The binder covers a mostly helical surface on its target, an anti-sigma factor antagonist from Actinomycetota. Small and nonpolar residues make up much of this patch, with several arginines among the polar residues around them.

Target sequence: MRTDLRIEVVRRGAEIEVAGRLDGRNAPVARAVLHSTIDEGEGDVLVHLGGLDIWDASGLGVIVGAHRRAQQAGRRLVLTEVPPRQLRLLRATRLHRVLTVEPLAAAS

Starting design, a 73-residue minibinder: MTTAEKVQILFIAIYSFLVLQLGEKARKKILKKLKKMLDEMEEAMRKAGKPDYEKEDLYWLLYYLYEIIKKSN

The two are predicted to dock like this:
Amino acid sequence: MRTDLRIEVVRRGAEIEVAGRLDGRNAPVARAVLHSTIDEGEGDVLVHLGGLDIWDASGLGVIVGAHRRAQQAGRRLVLTEVPPRQLRLLRATRLHRVLTVEPLAAAS
Amino acid sequence: MTTAEKVQILFIAIYSFLVLQLGEKARKKILKKLKKMLDEMEEAMRKAGKPDYEKEDLYWLLYYLYEIIKKSN
């Protein structure tokens, strides 16, 4: 059983990295960090998803819940570096129309 | 929530996109079922004595799926 979710606060209140497997067992930890970052800052909240595996509905729910909370705080949750598999999930559910996903990481 | 329930929710989410291509009658049926699920979840959360953040997250997931399907023409 792997519970190796990793979260790094890059800039407090503005920028975090989330990697590893996001599922129902570790969703509370991810939710708490996302909500704290959203509550503590201004402007866009950048969430780097490179290396993230959204494994179940609880994991997807954390992302959608964070979007909702950012919206209520007058902020925008911006998902960056979304892996191809997770991007396909977002497109299959049409959540890419609700969530803000940066389409391509700049090579520069 | 059980693994089966989480898989069922994800399956519904994916299949909702496909249902949009089947026509107005099929679309209305899935919207009715989604609305019932949302209402039941709201009632369950209202009756609970403590916040249930996982259920709240899943509620918003279903809510956005419901709205996306409702707006599709």
């Amino acid at each position: 059983m792997r519970t190796d979710l990793r979260i790094e606060v890059v800039r407090r209140g503005a920028e975090i990295e989330v990697a590893g497997r996001l599922d129902g067992r570790n969703a509370p930890v991810a939710r708490a960090v996302l909500h704290s970052t959203i509550d503590e800052g201004e402007g866009d909240v950048l969430v780097h998803l490179g290396g993230l595996d959204i494994w179940d509905a609880s994991g997807l729910g954390v992302i959608v819940g964070a979007h909702r909370r950012a919206q209520q705080a007058g902020r925008r949750l911006v998902l960056t570096e979304v892996p191809p598999r997770q991007l396909r999930l977002l497109r299959a559910t049409r959540l890419h129309r609700v969530l803000t996903v940066e389409p391509l990481a700049a090579a520069s | 929530m059980t693994t089966a329930e989480k898989v069922q929710i994800l399956f519904i989410a994916i299949y909702s996109f496909l249902v949009l291509q089947l026509g107005e009658k099929a679309r209305k049926k899935i919207l009715k079922k989604l609305k019932k699920m949302l209402d039941e979840m709201e009632e369950a959360m209202r009756k609970a004595g403590k916040p249930d953040y996982e259920k709240e997250d899943l509620y918003w997931l279903l809510y956005y799926l419901y709205e996306i399907i409702k707006k599709s023409n």

All structures and binding changes described here are computed predictions, not laboratory measurements.

At the start, the binder meets the target mainly through helix 3. Binder Tyr53 rests against target Arg31, Asp57 forms a salt bridge with that arginine, and Glu54 hydrogen bonds to target Ser58. Binder Leu58, Trp60, Leu61, Tyr64, Leu65 and Ile68 continue along the same face. Each step alters the baseline, the best design so far, and is compared with it. Substitutions are always in the binder.

## Step 1: Positions 54 and 57

What happens when Glu54 to Ile and Asp57 to Trp are made together in helix 3?

Result: Computed binding goes down sharply, and the baseline stays. Neither new side chain can replace the hydrogen bond to target Ser58 or the salt bridge to target Arg31, and tryptophan may crowd target Gly61, where the aspartate sits. The variant has no reliable predicted placement, so these reasons are inferences.

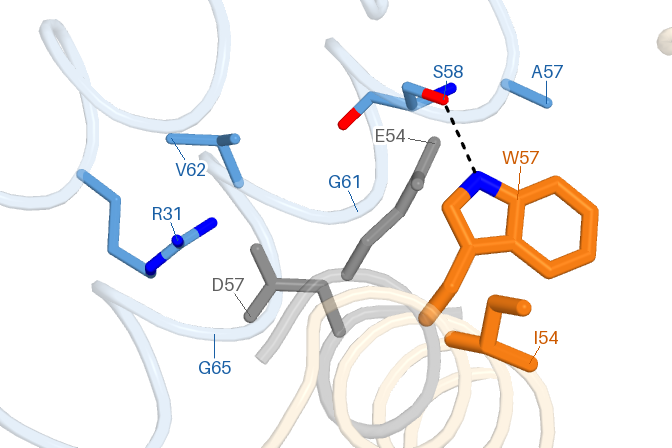
Binder Asp57 to Trp and Glu54 to Ile, with old side chains gray, new ones orange, and target residues, including Arg31, Ser58 and Gly61, blue. The close-ups each come from a single predicted structure, whose polar contacts are dashed; the text counts only contacts that most of the models share.

## Step 2: Positions 9 and 17

How does the design fare with Ile9 to Tyr and Phe17 to Glu, both in helix 1?

Result: The pair is disfavored by the calculation and is dropped. Neither original residue touches the target consistently, and the variant cannot be placed with confidence, so contacts do not explain the decline. One possibility is that the substitutions disturb the binder's own packing.

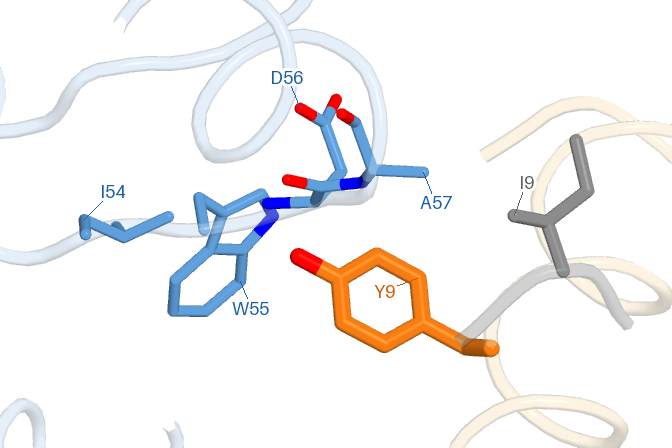
Binder Ile9 to Tyr, with target Ile54, Trp55, Asp56 and Ala57.

## Step 3: Positions 57 and 68

What follows from Asp57 to Thr together with Ile68 to Met, farther along helix 3?

Result: Predicted affinity decreases greatly, and neither is kept. In the baseline, binder Ile68 lies against target Arg94, Leu95 and Val98, while Asp57 pairs with target Arg31. Threonine is small but uncharged, so the missing salt bridge is a plausible cause. The new binding geometry is uncertain, and methionine may contribute too.

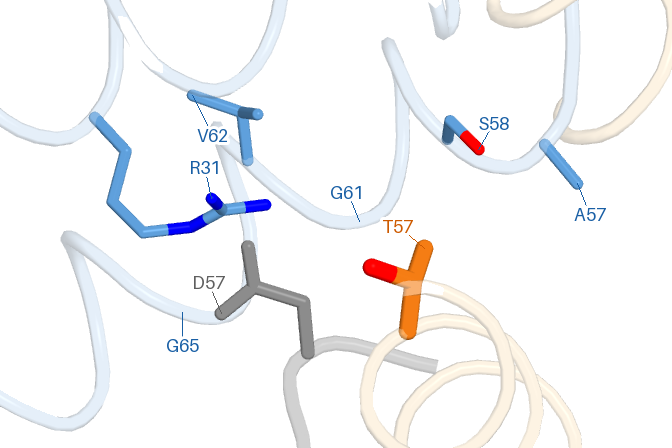
Binder Asp57 to Thr, overlaid on the earlier pose, with target Arg31, Ser58 and Gly61.

## Step 4: Position 57

What does Asp57 to Tyr do on its own?

Result: The variant is predicted to bind far more weakly and is set aside. Here a change at position 57 is enough to leave the complex without a dependable model. A short, negative side chain probably suits the space between target Arg31 and Gly61 better than a large, neutral ring, though charge and size are not separated by this step.

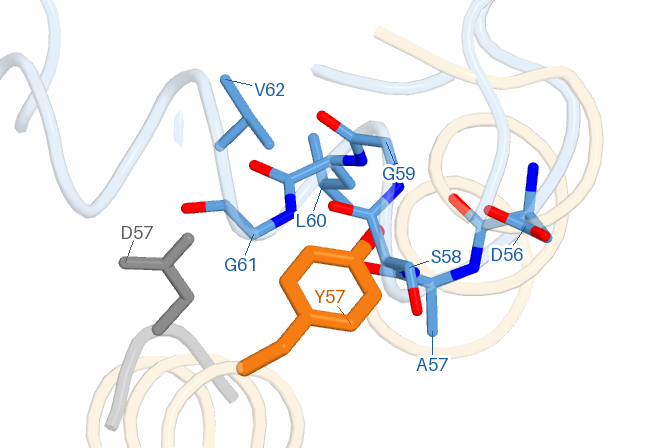
Binder Asp57 to Tyr, placed on the earlier pose, with target Ala57, Ser58 and Gly61.

## Step 5: Positions 4 and 45

What is the effect of Ala4 to Arg in helix 1 combined with Met45 to Leu in helix 2?

Result: Computed binding goes up, and both substitutions enter the baseline. Neither position holds a steady contact with the target, before or after. Elsewhere, binder Leu10 now meets target Ala57, and the backbones of binder Phe17 and target Ala92 form a hydrogen bond. This suggests an indirect effect on how helix 1 sits, which cannot be assigned to either substitution alone.

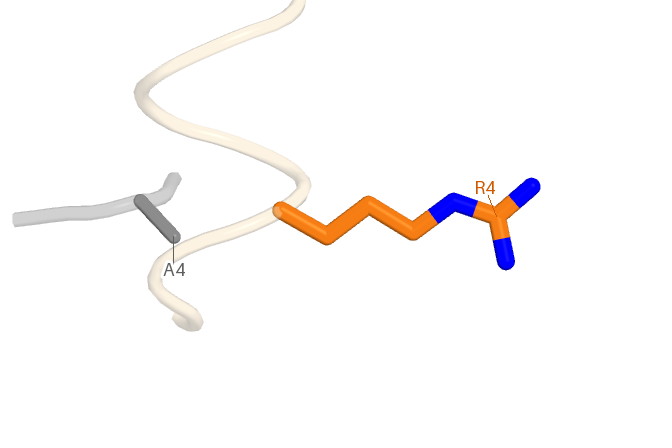
Binder Ala4 to Arg, with the old binder overlaid on the new pose and no target residue near enough to draw.

## Step 6: Position 22

How does Leu22 to Glu, in the loop after helix 1, affect the design?

Result: Predicted affinity increases greatly, making this the new baseline. Neither leucine nor glutamate makes a lasting target contact, but the contacts of helix 1 change. Binder Arg4 reaches target Gly24, Gln8 hydrogen bonds to the backbone of target Ala57, and Phe11 settles against that alanine. Binder Leu10 leaves target Ala57, and binder Ser16 and Phe17 lose their hydrogen bonds to target Ala92. A charged loop residue may favor a different seating of the helix, although the contacts do not show how.

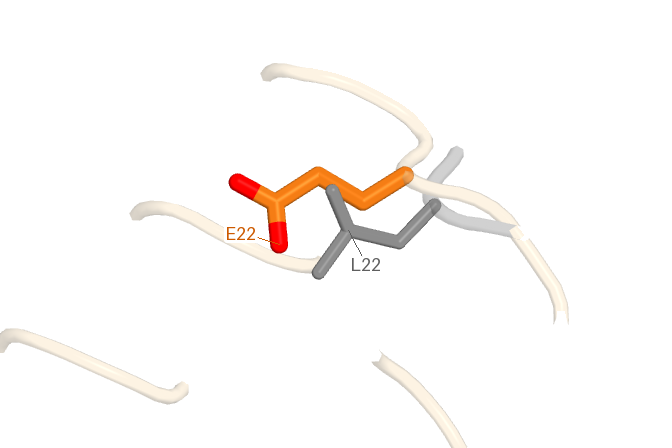
Binder Leu22 to Glu, with the old binder superimposed on the new pose and no target residue within drawing range.

## Step 7: Position 68

Does Ile68 to Leu, near the end of helix 3, make a difference?

Result: Computed binding is about the same, so Ile68 stays. In this baseline, isoleucine touches target Arg94 and Leu95. Leucine keeps those partners and adds target Arg97 and Val98. Either branched, nonpolar side chain seems adequate, and wider contact brings no clear advantage.

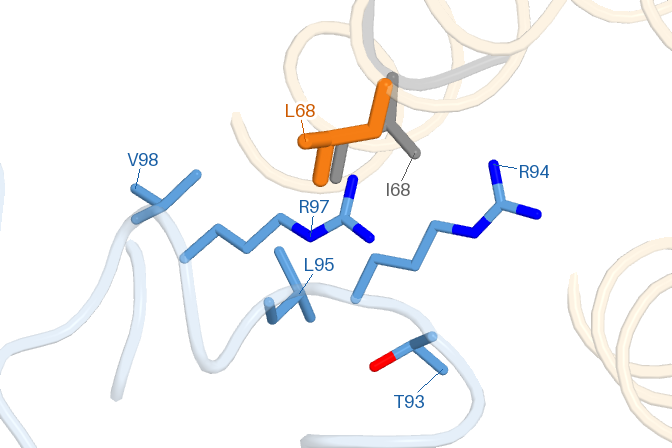
Binder Ile68 to Leu, with target Arg94, Leu95, Arg97 and Val98.

## Step 8: Position 61

What comes of Leu61 to Asn in the middle of helix 3?

Result: The calculation strongly disfavors it, and Leu61 is retained. Leucine covers target Ala57, Leu60 and Gly61, whereas the variant finds no convincing bound arrangement. Asparagine is similar in size but polar. Burying its amide on this nonpolar patch would probably cost hydrogen bonds to water with little in return.

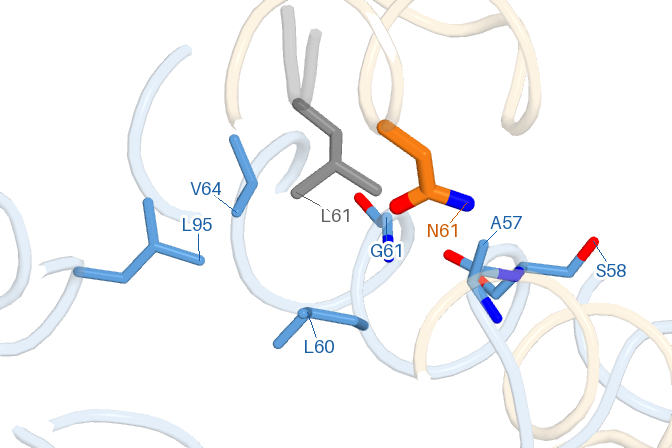
Binder Leu61 to Asn, overlaid on the earlier pose, with target Ala57, Leu60 and Gly61.

## Step 9: Positions 57 and 64

How do Asp57 to Phe and Tyr64 to Glu fare together in helix 3?

Result: Computed binding goes down steeply, and both are discarded. Phenylalanine cannot form the salt bridge to target Arg31, and glutamate puts a charge where the tyrosine ring lies against target Val64, His67 and Val98. Either could hurt, but the variant's placement is unreliable and the cost of changing Tyr64 alone is unknown.

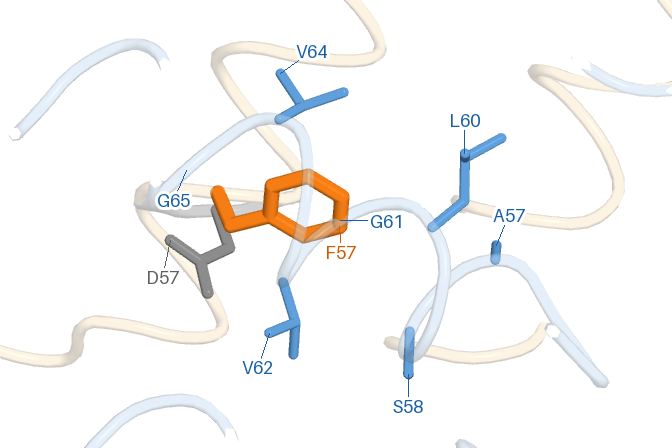
Binder Asp57 to Phe, set on the earlier pose, with target Ser58, Gly61 and Val64.

## Step 10: Positions 11 and 57

What if Phe11 to Tyr in helix 1 accompanies Asp57 to Phe?

Result: This design is predicted to bind much more weakly, so the baseline holds. Binder Phe11 sits against target Ala57, Leu60 and Thr93, and no trustworthy model shows where tyrosine's added hydroxyl would go. Losing the pairing of binder Asp57 with target Arg31 could account for the whole decline, so little can be concluded about position 11.

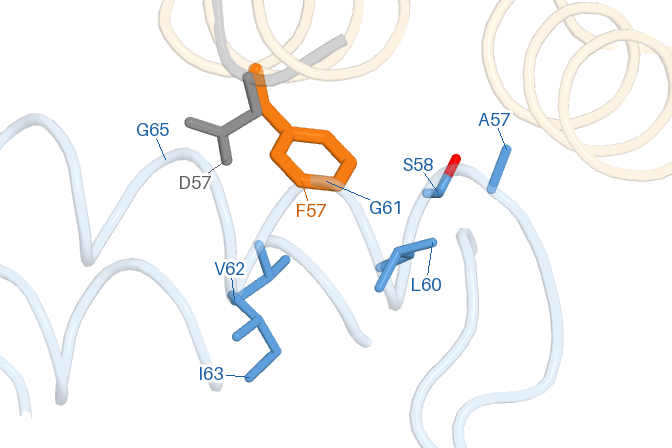
Binder Asp57 to Phe, superimposed on the earlier pose, with target Ala57, Leu60 and Gly61.

## Step 11: Position 12

How does the design respond to Ile12 to Glu in helix 1?

Result: Predicted affinity is essentially unchanged, and the substitution is not adopted. Although it neighbors binder Phe11, position 12 has no consistent target partner with either side chain. The new charge can probably remain in water.

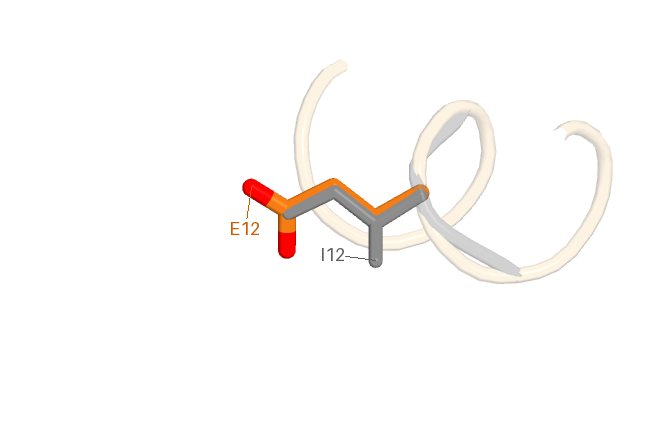
Binder Ile12 to Glu, with no target residue close enough to show.

## Step 12: Position 61

What does Leu61 to Met do in helix 3?

Result: The calculation has no clear preference, and leucine stays. Methionine covers target Ala57, Leu60 and Gly61 as leucine does, and also reaches target Val64. Set beside the asparagine result, this suggests that nonpolar character matters more here than exact shape.

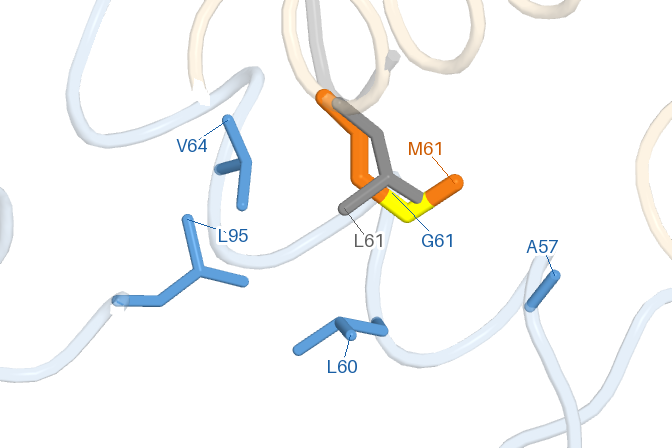
Binder Leu61 to Met, with target Ala57, Leu60, Gly61 and Val64.

## Step 13: Position 16

What is the outcome of Ser16 to Lys in helix 1?

Result: Computed binding holds roughly level, leaving the baseline as it is. Binder Ser16 has had no steady target contact since step 6, and lysine makes none either. That may be why a longer, positive side chain is tolerated.

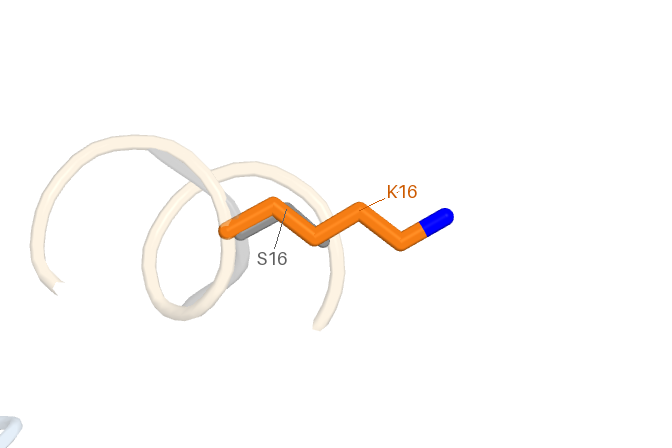
Binder Ser16 to Lys, with no target residue near enough to appear.

## Step 14: Positions 12 and 20

What happens when Ile12 to Glu is paired with Leu20 to Asn, also in helix 1?

Result: The variant is predicted to bind about as tightly as the baseline, and neither substitution is carried forward. Neither position engages the target consistently, before or after. Making both polar appears to leave the interface undisturbed.

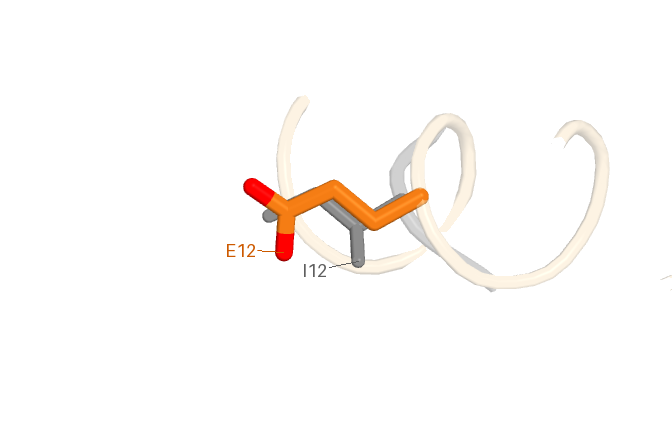
Binder Ile12 to Glu, with the target too distant to be drawn.

## Step 15: Position 53

How does Tyr53 to Glu, early in helix 3, compare with the baseline?

Result: Predicted affinity stays about the same, and Tyr53 remains. Glutamate lies against target Arg31 as tyrosine does, but no new salt bridge appears despite the opposite charges. Binder Asp57 loses its packing against that arginine while keeping its salt bridge. The ring at position 53 seems dispensable, and a second acid offers no evident gain.

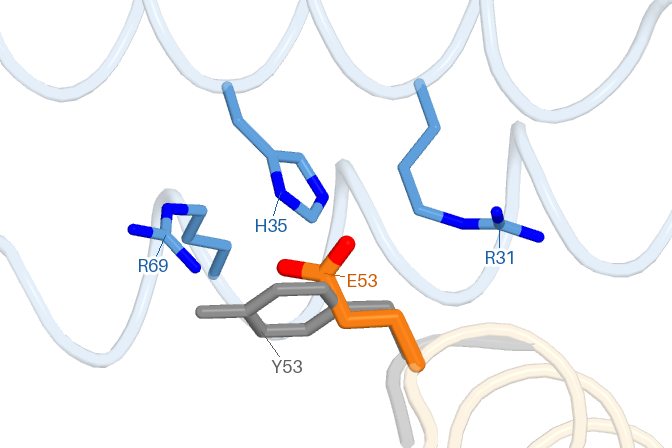
Binder Tyr53 to Glu, with target Arg31, His35 and Arg69.

## Step 16: Positions 18 and 65

What follows from Leu18 to Val in helix 1 and Leu65 to His in helix 3?

Result: Predicted affinity decreases sharply, and the pair is dropped. Binder Leu18 rests on target Thr93, while the shorter valine only grazes target Ala92 and Arg94. Histidine keeps Leu65's contact with target Leu95, and also touches target Thr93 and hydrogen bonds to its backbone. Meanwhile, binder Tyr15 loses its packing against target Thr93, as does binder Asp57 against target Arg31. Poorer nonpolar packing may outweigh the new hydrogen bond, but neither substitution can be singled out.

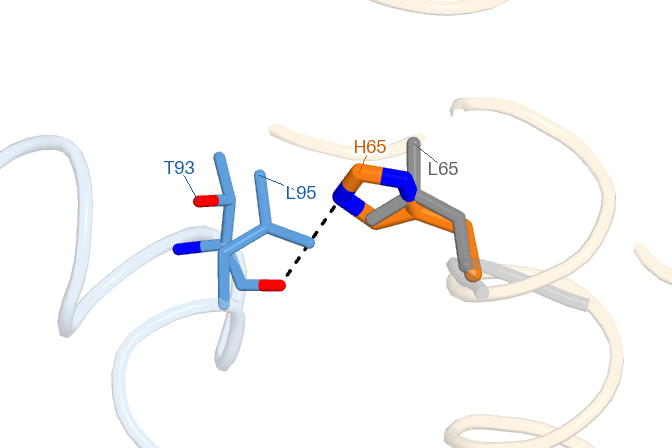
Binder Leu65 to His, with target Thr93 and Leu95.

## Step 17: Position 18

What does Leu18 to Phe do by itself?

Result: Computed binding shows no clear change, so Leu18 is kept. The ring extends leucine's contact with target Thr93 to target Ala92 and Arg94, but binder Tyr15 loses contact with target Ala92 and Thr93. The two side chains, about a helical turn apart, may simply be trading coverage of the same surface.

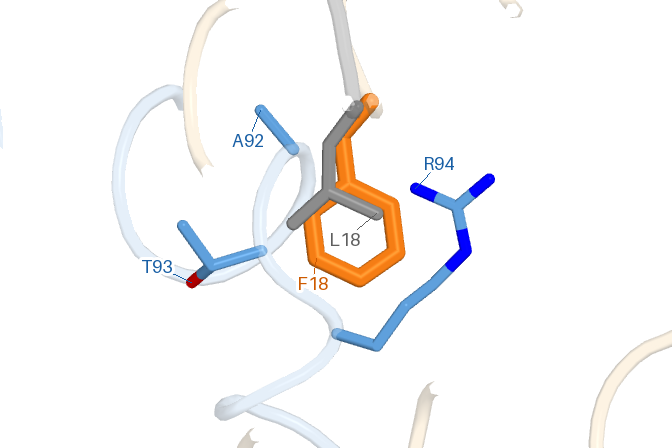
Binder Leu18 to Phe, with target Ala92, Thr93 and Arg94.

## Step 18: Positions 15 and 54

How do Tyr15 to Arg in helix 1 and Glu54 to Ala in helix 3 fare together?

Result: The pair is neither favored nor disfavored by the calculation, and the baseline stands. Tyrosine touches target Leu89, Ala92 and Thr93, of which arginine keeps only Leu89. Binder Glu54 by now only brushes target Arg31 and Ser58, so alanine, still just reaching Arg31, probably gives up little. Elsewhere, binder Leu58 gains contact with target Ala57, and binder Arg4 leaves target Gly24.

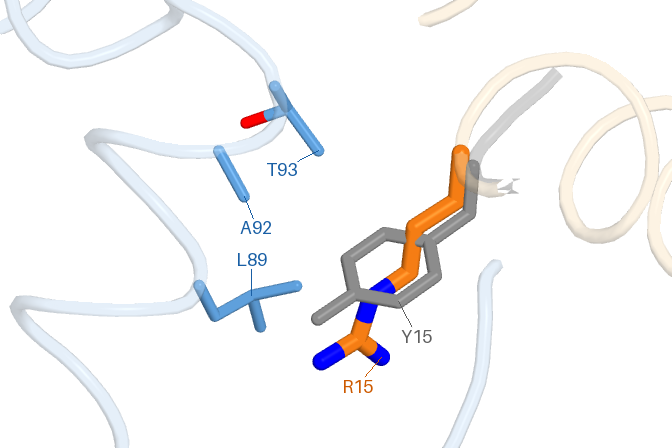
Binder Tyr15 to Arg, with target Leu89, Ala92 and Thr93.

## The overall best design

The best design comes from step 6 and carries Ala4 to Arg, Leu22 to Glu and Met45 to Leu. It is predicted to bind far more tightly than the start, with a confidently modelled interface.

Final sequence: MTTREKVQILFIAIYSFLVLQEGEKARKKILKKLKKMLDEMEEALRKAGKPDYEKEDLYWLLYYLYEIIKKSN

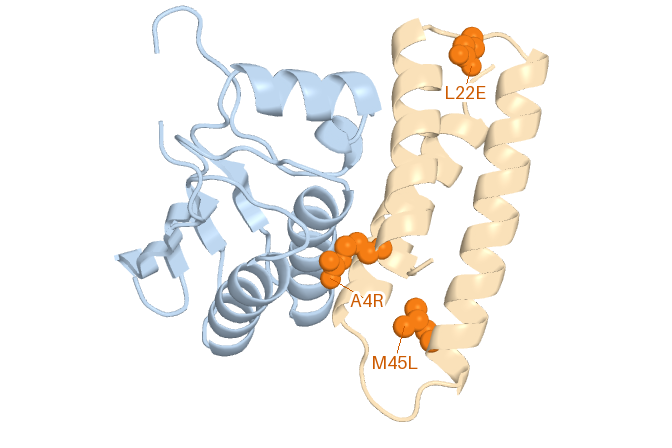
The whole final complex, with the target pale blue, the binder pale orange, and side chains that differ from the start as orange spheres.

## What this target wants from a binder

The predictions favor aspartate at binder position 57, paired with target Arg31, and a nonpolar side chain, leucine or methionine, at position 61 over target Ala57, Leu60 and Gly61. Along the rest of helix 3, the favored design sets Trp60 against target Arg68, Tyr64 against target Val64, His67 and Val98, and Leu65 against target Leu95, though none of these is tested alone. Binder position 68 accepts isoleucine or leucine, and position 53 tyrosine or glutamate.

Helix 1 completes the modelled interface, with Arg4 at target Gly24, Gln8 bonded to the backbone of target Ala57, and the large side chains of Phe11, Tyr15 and Leu18 around target Thr93. Phenylalanine also serves at position 18. The predicted gains accompany changes in this helix's contacts and come from positions with no steady target contact when substituted, so the calculation favors keeping Glu22 and the Arg4 and Leu45 pair.

The predictions argue against replacing binder Asp57 with a neutral residue, particularly a bulky ring, and against a polar residue such as asparagine at position 61. They also disfavor Val18 with His65, and Tyr9 with Glu17, as pairs. Extra contacts alone are a poor guide, since at binder positions 18, 61 and 68 they leave computed binding about the same.